Reading the interface between a nanobody and a sulfur carrier protein

The starting design is a 118-residue nanobody (VHH) with no reliably placed pose on its target, a bacterial molybdopterin synthase sulfur carrier subunit. All structures here are computed, and all binding outcomes are predicted from them rather than measured.

Target sequence: MPVVWIPSLMRALTDNRDQICVDGETLREVVQNLEAKHPGIRGRVIEDDRIKPGLAVSINGEVTNDGLRARVTANDEIHFVAAISGGSHRRA

Starting nanobody: EVQLVESGGGVVQPGRSLRLSCAASGFTFSRFIMHWVRQAPGKGLEWIGNIFPFGVTHYNPSLKSLVTISRDDSTNTLYLQMNSLRAEDTAIYYCARMKFQRSGSGYWGKGTLVTVSS

Modelled complex:
């Protein structure tokens, strides 16, 4: 299963877990399945049926331009990252 | 073919600063999260930090005040600025394009040796 790394600002929605494994063959499916397990996550990631402005998604360390159509495989690591200045400290 | 070549290592006195470079080729550098990792003699790998596209950085908390990571996407170059160097900073320094976890998987340079000695 793909693993989604949950940024600290969203961890209240995931019982403070920083990693959630969810199925999906696209980023849309992964977010849908993540929402089913942890209600509220979709609203933090998606706006107007697109990835929120100012948020980027990386898959295996590569930022994708494909948005919710990005393909996802079982060994992928997915991160949500602010696309504008204002970084945070890494927490593993 | 992905290639990463570190440079800028050498012998420096304690308290000095040093800037390391990593020249990247064979991939779209501007799309990738890049990492710096070091290995002191007889020690395991120690993650220093990373830099995302658009310049967002994350650091090992124990090193945060001593290091700065930057990137120049126009020259496909990753940088590590180290300040106030101490003997315990003696290590081989690697740049890497890897998965976020420190598993040793991914693409690594050959490293550049930094020796901090009086």
């Amino acid at each position: 299963m793909p693993v989604v790394w949950i940024p600290s600002l969203m961890r209240a929605l995931t019982d403070n877990r920083d990693q959630i494994c969810v199925d999906g063959e696209t980023l849309r499916e992964v977010v849908q399945n993540l929402e089913a397990k942890h209600p509220g996550i979709r609203g933090r990631v998606i706006e107007d049926d697109r990835i929120k402005p100012g948020l980027a998604v990386s898959i295996n360390g590569e930022v994708t331009n494909d948005g919710l159509r990005a393909r996802v495989t079982a060994n992928d690591e997915i991160h949500f990252v602010a696309a504008i200045s204002g970084g945070s400290h890494r927490r593993a | 073919e992905v290639q990463l070549v570190e440079s800028g290592g050498g012998v420096v006195q304690p308290g000095r600063s040093l800037r390391l470079s990593c020249a990247a080729s064979g991939f779209t550098f501007s799309r990738f999260i890049m990492h710096w990792v070091r290995q002191a003699p007889g020690k395991g790998l120690e993650w220093i930090g990373n830099i995302f596209p658009f310049g967002v950085t994350h650091y090992n908390p124990s090193l945060k005040s001593l290091v700065t990571i930057s990137r120049d996407d126009s020259t496909n170059t990753l940088y590590l600025q180290m300040n106030s160097l101490r003997a315990e900073d003696t290590a081989i320094y690697y740049c890497a394009r890897m998965k976020f976890q420190r598993s040793g998987s991914g693409y690594w340079g050959k490293g550049t040796l930094v020796t901090v000695s009086s």

Numbering runs sequentially along each chain, not by an antibody scheme. Each design alters the best binder so far, the incumbent, and is compared with it. Changes carry forward only when a design becomes the incumbent.

What's the verdict on Phe32Ile? Unfavourable, with weaker predicted binding. This CDR1 change trades an aromatic ring for a branched aliphatic side chain. Neither version has a dependable pose, so contacts cannot explain the difference.

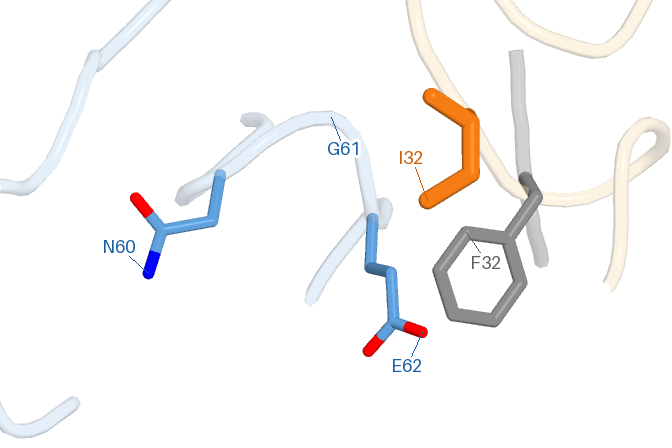
Phe32Ile near target Asn60, Gly61 and Glu62, with the old side chain gray, the new one orange and target residues blue. Dashes in these pictures mark polar contacts in a single prediction; only those that persist from model to model count as bonds in the text.

Is complex formation favoured or disfavoured by Phe100His? Strongly favoured, the prediction says, and this design becomes the incumbent. The binder now takes a definite pose, with His100 in CDR3 against target Trp5 and His79. A smaller, more polar ring may suit these neighbours better than phenylalanine does.

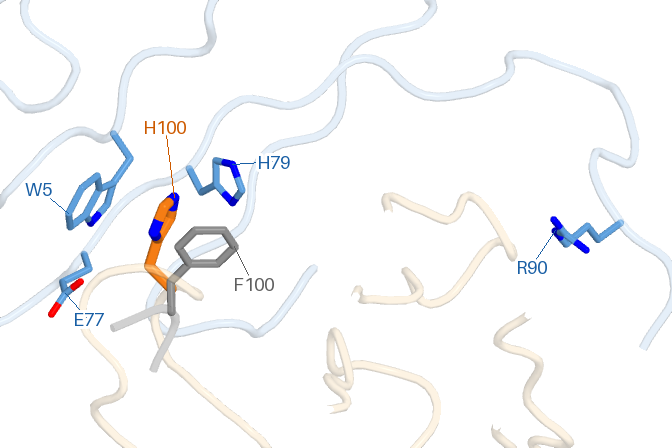
Phe100His with target Trp5, Glu77, His79 and Arg90.

Could you tell me whether Met98Gln improves affinity? No, predicted affinity drops sharply. Met98 in CDR3 only grazes target Asn60 and Gly61, yet glutamine leaves the pose uncertain. Such light contacts explain little; perhaps the hydrophobic methionine supports the loop's shape.

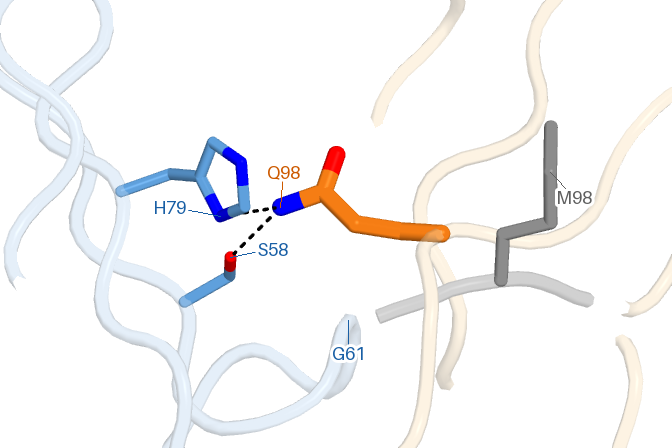
Met98Gln with target Ser58, Gly61 and His79.

Does Gly55Gln impair binding? No, modelled binding is left essentially intact, and the incumbent stays. Neither residue at this CDR2 position keeps contact with the target, which probably leaves room for the added side chain.

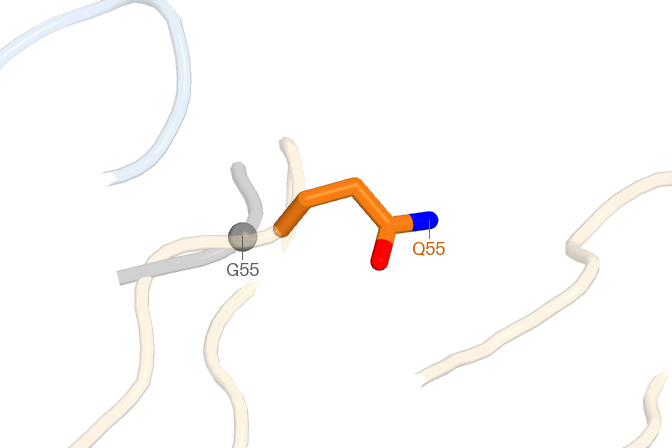
Gly55Gln, with no target residue close enough to draw.

What's the verdict on Ser103Gly? Very unfavourable, with much weaker predicted binding. Ser103 in CDR3 hydrogen-bonds to target Glu77, while glycine makes no lasting contact. The pose shifts: binder Phe54 gains contact with target Val63 as binder Ile33 loses it, and binder Lys99 lets go of target Asn75 and Glu77. The small hydroxyl seems to hold the wider interface in register.

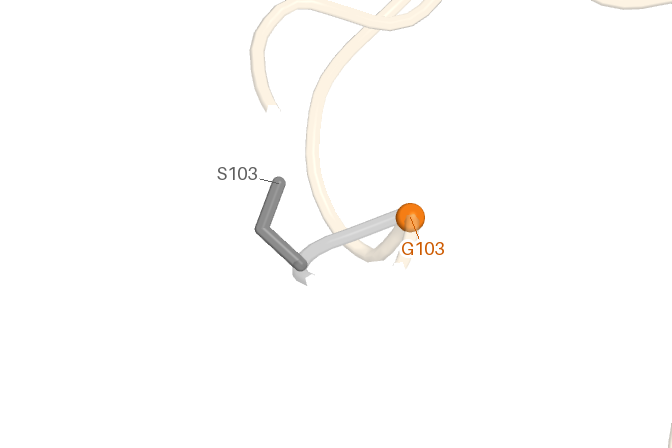
Ser103Gly, with the earlier binder laid onto the variant's pose and no target residue near enough to draw.

Is complex formation favoured or disfavoured by Lys99Phe? Disfavoured in the model. Lys99 in CDR3 rests against target Asn60 and Glu77 and hydrogen-bonds to the backbone of target Asn75. Phenylalanine merely brushes target Asn60, Gly61 and Glu77, the pose moves, and binder Ile33 leaves target Val63. A nonpolar ring is probably a poor match for this polar, acidic patch.

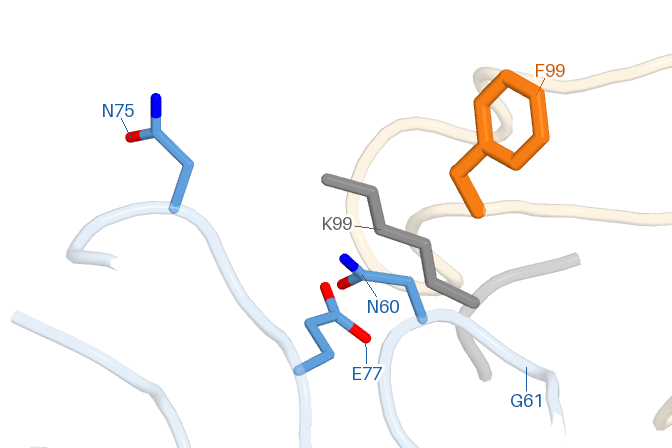
Lys99Phe with target Asn60, Gly61, Asn75 and Glu77.

Would you say His100Ile improves affinity? No, computed affinity falls steeply. Histidine lies against target Trp5 and His79, whereas isoleucine yields no trustworthy pose. Since phenylalanine also fares poorly here, hydrophobic bulk appears to be no substitute for a compact polar ring.

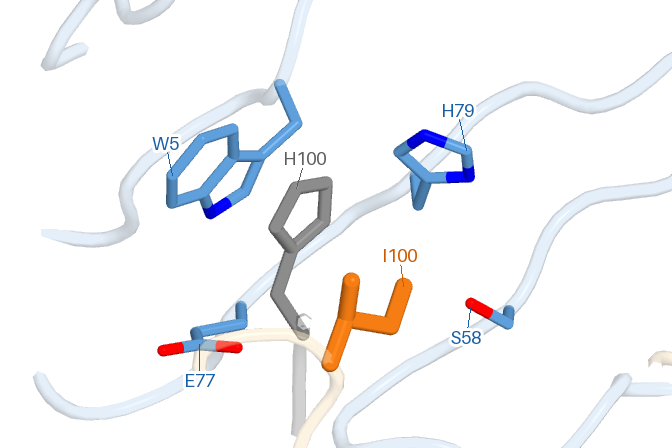
His100Ile with target Trp5, Ser58, Glu77 and His79.

Does Tyr59Thr impair binding? No, predicted binding is about the same, and the change is not kept. This CDR2 position has no steady target contact before or after, so removing the ring apparently costs little.

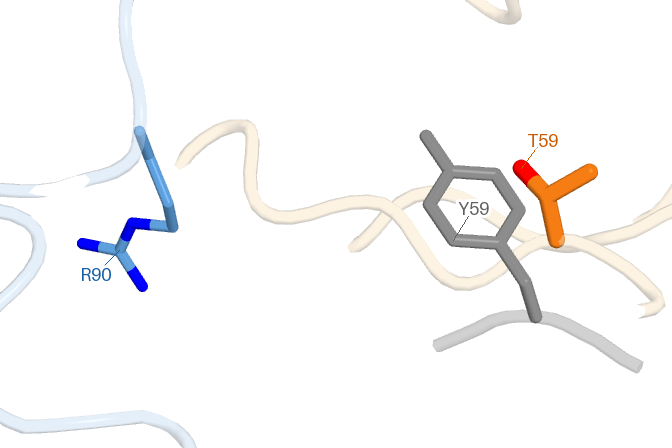
Tyr59Thr with target Arg90.

What's the verdict on Arg31Trp/Phe32Thr? Strongly unfavourable for predicted binding. In the incumbent's CDR1, Arg31 lies along target Glu62 and shares a backbone-to-backbone hydrogen bond with target Val63, while Phe32 covers target Gly61 and Glu62. The variant cannot be placed reliably. Losing the positive charge beside an acid could matter, as could losing the ring at position 32, but the effects cannot be separated.

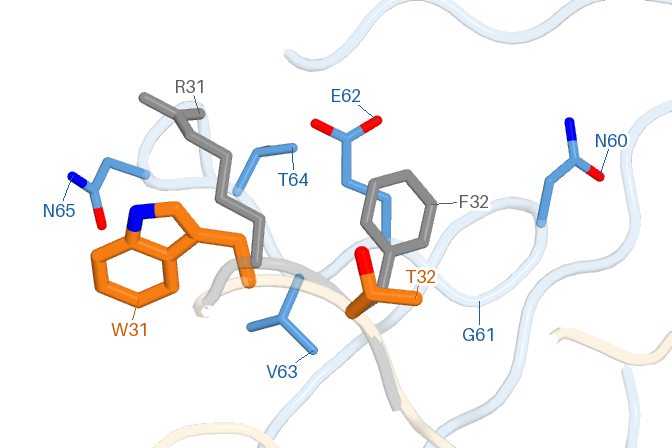
Arg31Trp/Phe32Thr laid onto the earlier design's pose, with target Asn60 through Asn65.

Is complex formation favoured or disfavoured by Phe32Tyr/Lys99Phe? Heavily disfavoured, by prediction. Tyr32 keeps the packing against target Gly61 and Glu62 and adds a hydrogen bond to the latter. Phe99 retains target Asn60 but loses Asn75 and Glu77. Lys99Phe is already harmful alone, and the extra hydrogen bond does not rescue the pair.

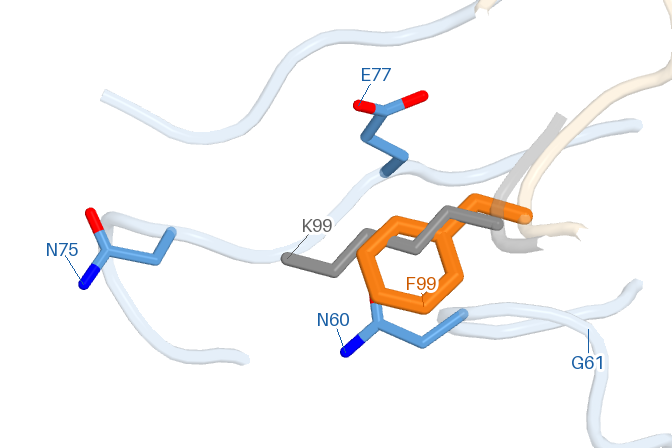
Lys99Phe from the paired change, with target Asn60, Gly61, Asn75 and Glu77.

Can you tell me whether His58Asn improves affinity? No, expected affinity is steady, and the incumbent remains. His58 in CDR2 skims target Val81 and Ala82, and asparagine makes no persistent contact. That light touch seems to contribute little.

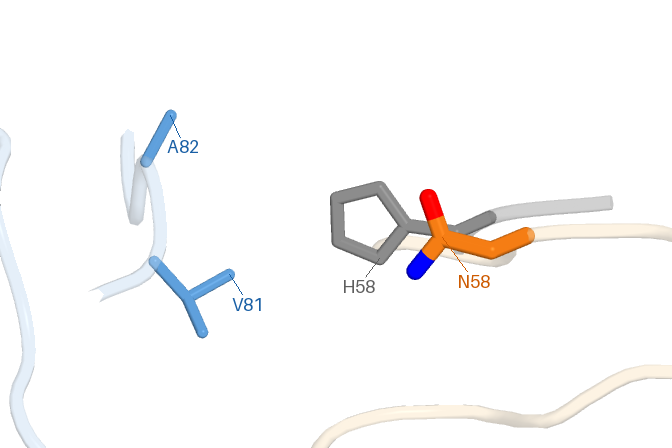
His58Asn with target Val81 and Ala82.

Does Pro53Ile impair binding? Yes, modelled binding is impaired. Both residues sit against target Val63, so the contacts do not explain it. Proline restricts the backbone and may help CDR2 keep a useful shape.

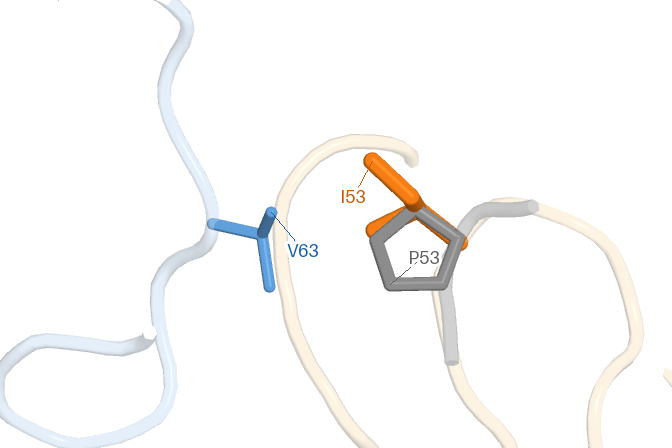
Pro53Ile with target Val63.

What's the verdict on Phe32Asp/Ser105Ile? Unfavourable, with far weaker predicted binding. Beforehand, Phe32 rests on target Gly61 and Glu62, and Ser105 in CDR3 just reaches target Glu77; afterwards the pose is unresolved. Aspartate might repel target Glu62, and isoleucine might suit its polar surroundings poorly, but neither change is tested alone.

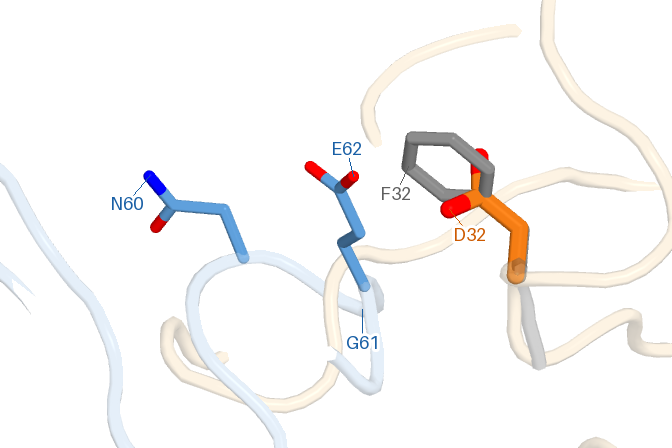
Phe32Asp, with the variant laid onto the earlier design's pose beside target Asn60, Gly61 and Glu62.

Is complex formation favoured or disfavoured by Thr57Tyr/His100Trp? Strongly disfavoured in the computation. Tyr57 in CDR2 reaches target Arg90, where threonine has no stable contact. Trp100 keeps target Trp5 and His79 and adds a backbone hydrogen bond to target Glu77. However, the pose shifts: binder Ile33 leaves target Val63, and binder Arg102 loses both its packing with target Trp5 and its salt bridge to target Asp18. These losses plausibly outweigh the local gains.

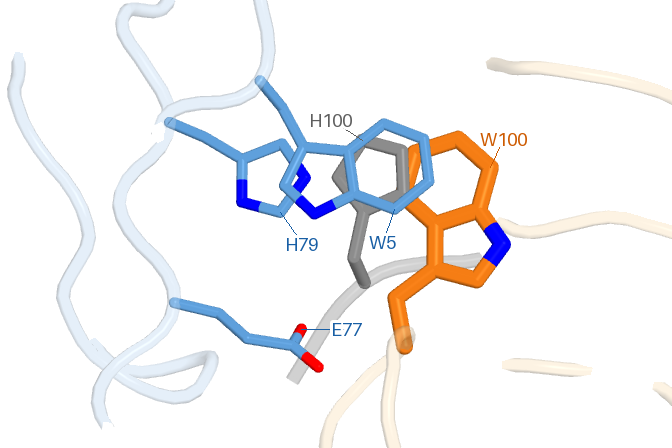
His100Trp from the paired change, with target Trp5, Glu77 and His79.

Could you say whether Phe52Trp improves affinity? Yes, predicted affinity improves, making this the incumbent. Phe52 in CDR2 touches target Val63 and Val81; tryptophan keeps both and adds target Ala56, Val57, Ser58 and His79. The larger ring's coverage of the target's strands likely accounts for the gain, even though binder Ile33 loses contact with target Val63.

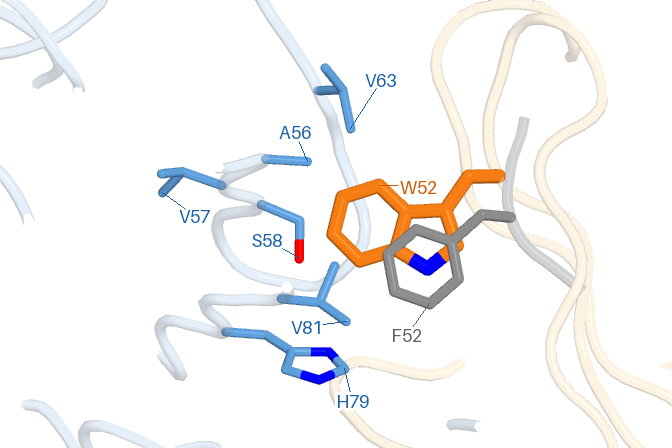
Phe52Trp with target Ala56, Val57, Ser58, Val63, His79 and Val81.

Does Lys99Asn impair binding? Yes, binding is predicted to weaken. Asparagine still meets target Asn60 and Glu77, and binder Val56 gains contact with target Ala83, but the hydrogen bond to target Asn75 disappears. Taken with Lys99Phe, this suggests that lysine's reach and charge matter, beyond mere polarity.

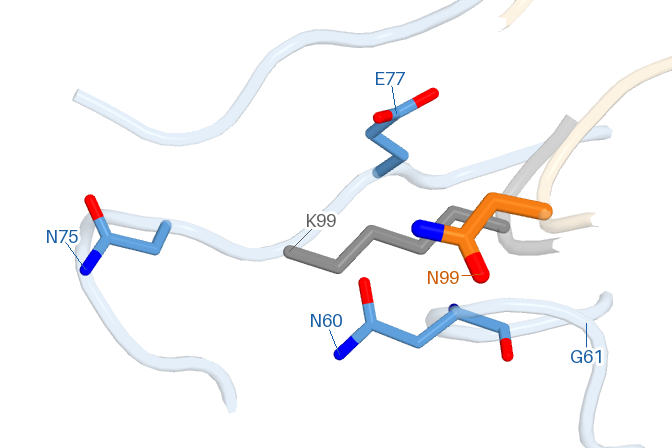
Lys99Asn with target Asn60, Gly61, Asn75 and Glu77.

What's the verdict on His100Trp alone? Unfavourable, with weaker computed binding. Tryptophan keeps target His79 and gains a backbone hydrogen bond to target Glu77, but loses target Trp5 as the pose moves. Its double ring may be too large for the space histidine fills.

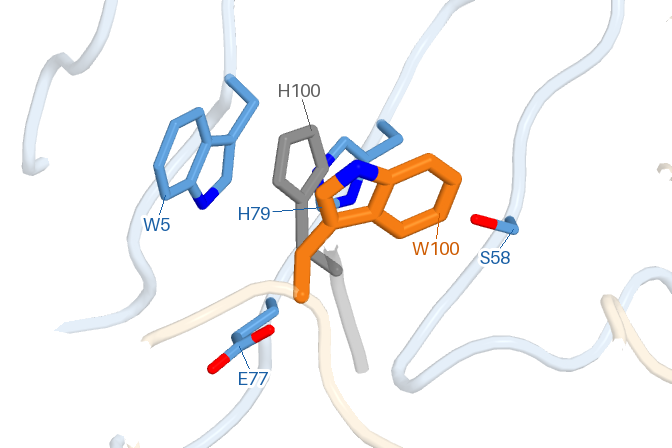
His100Trp with target Trp5, Ser58, Glu77 and His79.

Is complex formation favoured or disfavoured by Ile33Val/Thr57Ser? Favoured in the model, and both changes enter the incumbent. Val33 in CDR1 keeps the backbone-to-backbone hydrogen bond with target Gly61 but gives up isoleucine's packing there. Ser57, like the threonine it replaces, only grazes target Arg90. Each side chain shrinks by one carbon, but the contacts do not explain the gain, and neither change can take sole credit.

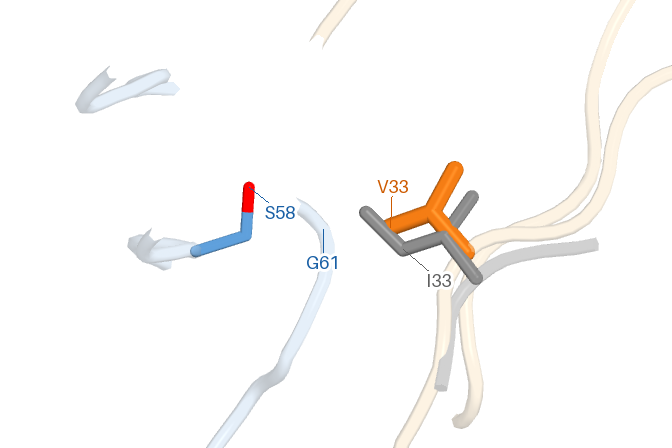
Ile33Val from the paired change, with target Ser58 and Gly61.

The best design overall carries Ile33Val/Phe52Trp/Thr57Ser/Phe100His. It has a confidently modelled interface and is predicted to bind far better than the start.

Its sequence: EVQLVESGGGVVQPGRSLRLSCAASGFTFSRFVMHWVRQAPGKGLEWIGNIWPFGVSHYNPSLKSLVTISRDDSTNTLYLQMNSLRAEDTAIYYCARMKHQRSGSGYWGKGTLVTVSS

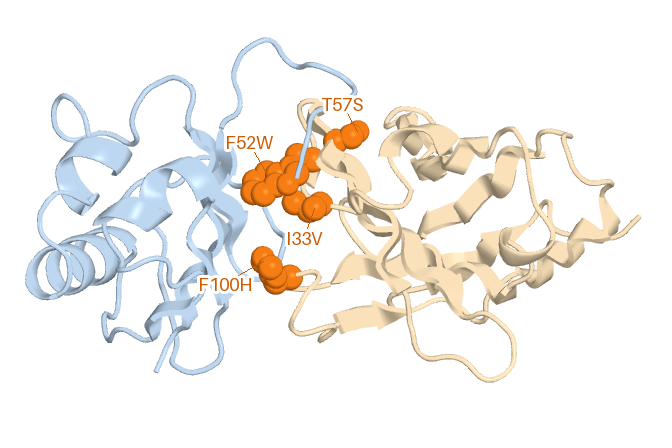
The whole final complex, with the target pale blue, the binder pale orange and side chains that differ from the start as orange spheres.

For this target, the predictions favour a binder that engages through all three CDRs. In CDR3 they favour a compact polar ring, His100, against target Trp5 and His79; a long positive side chain, Lys99, reaching target Asn75 and Glu77; and a small hydroxyl, Ser103, bonding to target Glu77. Binder Arg102 adds a salt bridge to target Asp18. In CDR2 they favour a broad aromatic, Trp52, across the target's strands, with rigid Pro53 beside it. In CDR1, Arg31 pairs with target Glu62, the Phe32 ring covers target Gly61 and Glu62, and the backbones of Arg31 and Val33 bond to the same target loop.

Small side chains at binder positions 33 and 57 are favoured as a pair, while positions 55, 58 and 59 tolerate the changes tried. The predictions argue against replacing binder Met98 with glutamine, removing the ring at 32 or the hydroxyl at 103, giving up lysine at 99, or putting a bulkier or purely hydrophobic residue at 100.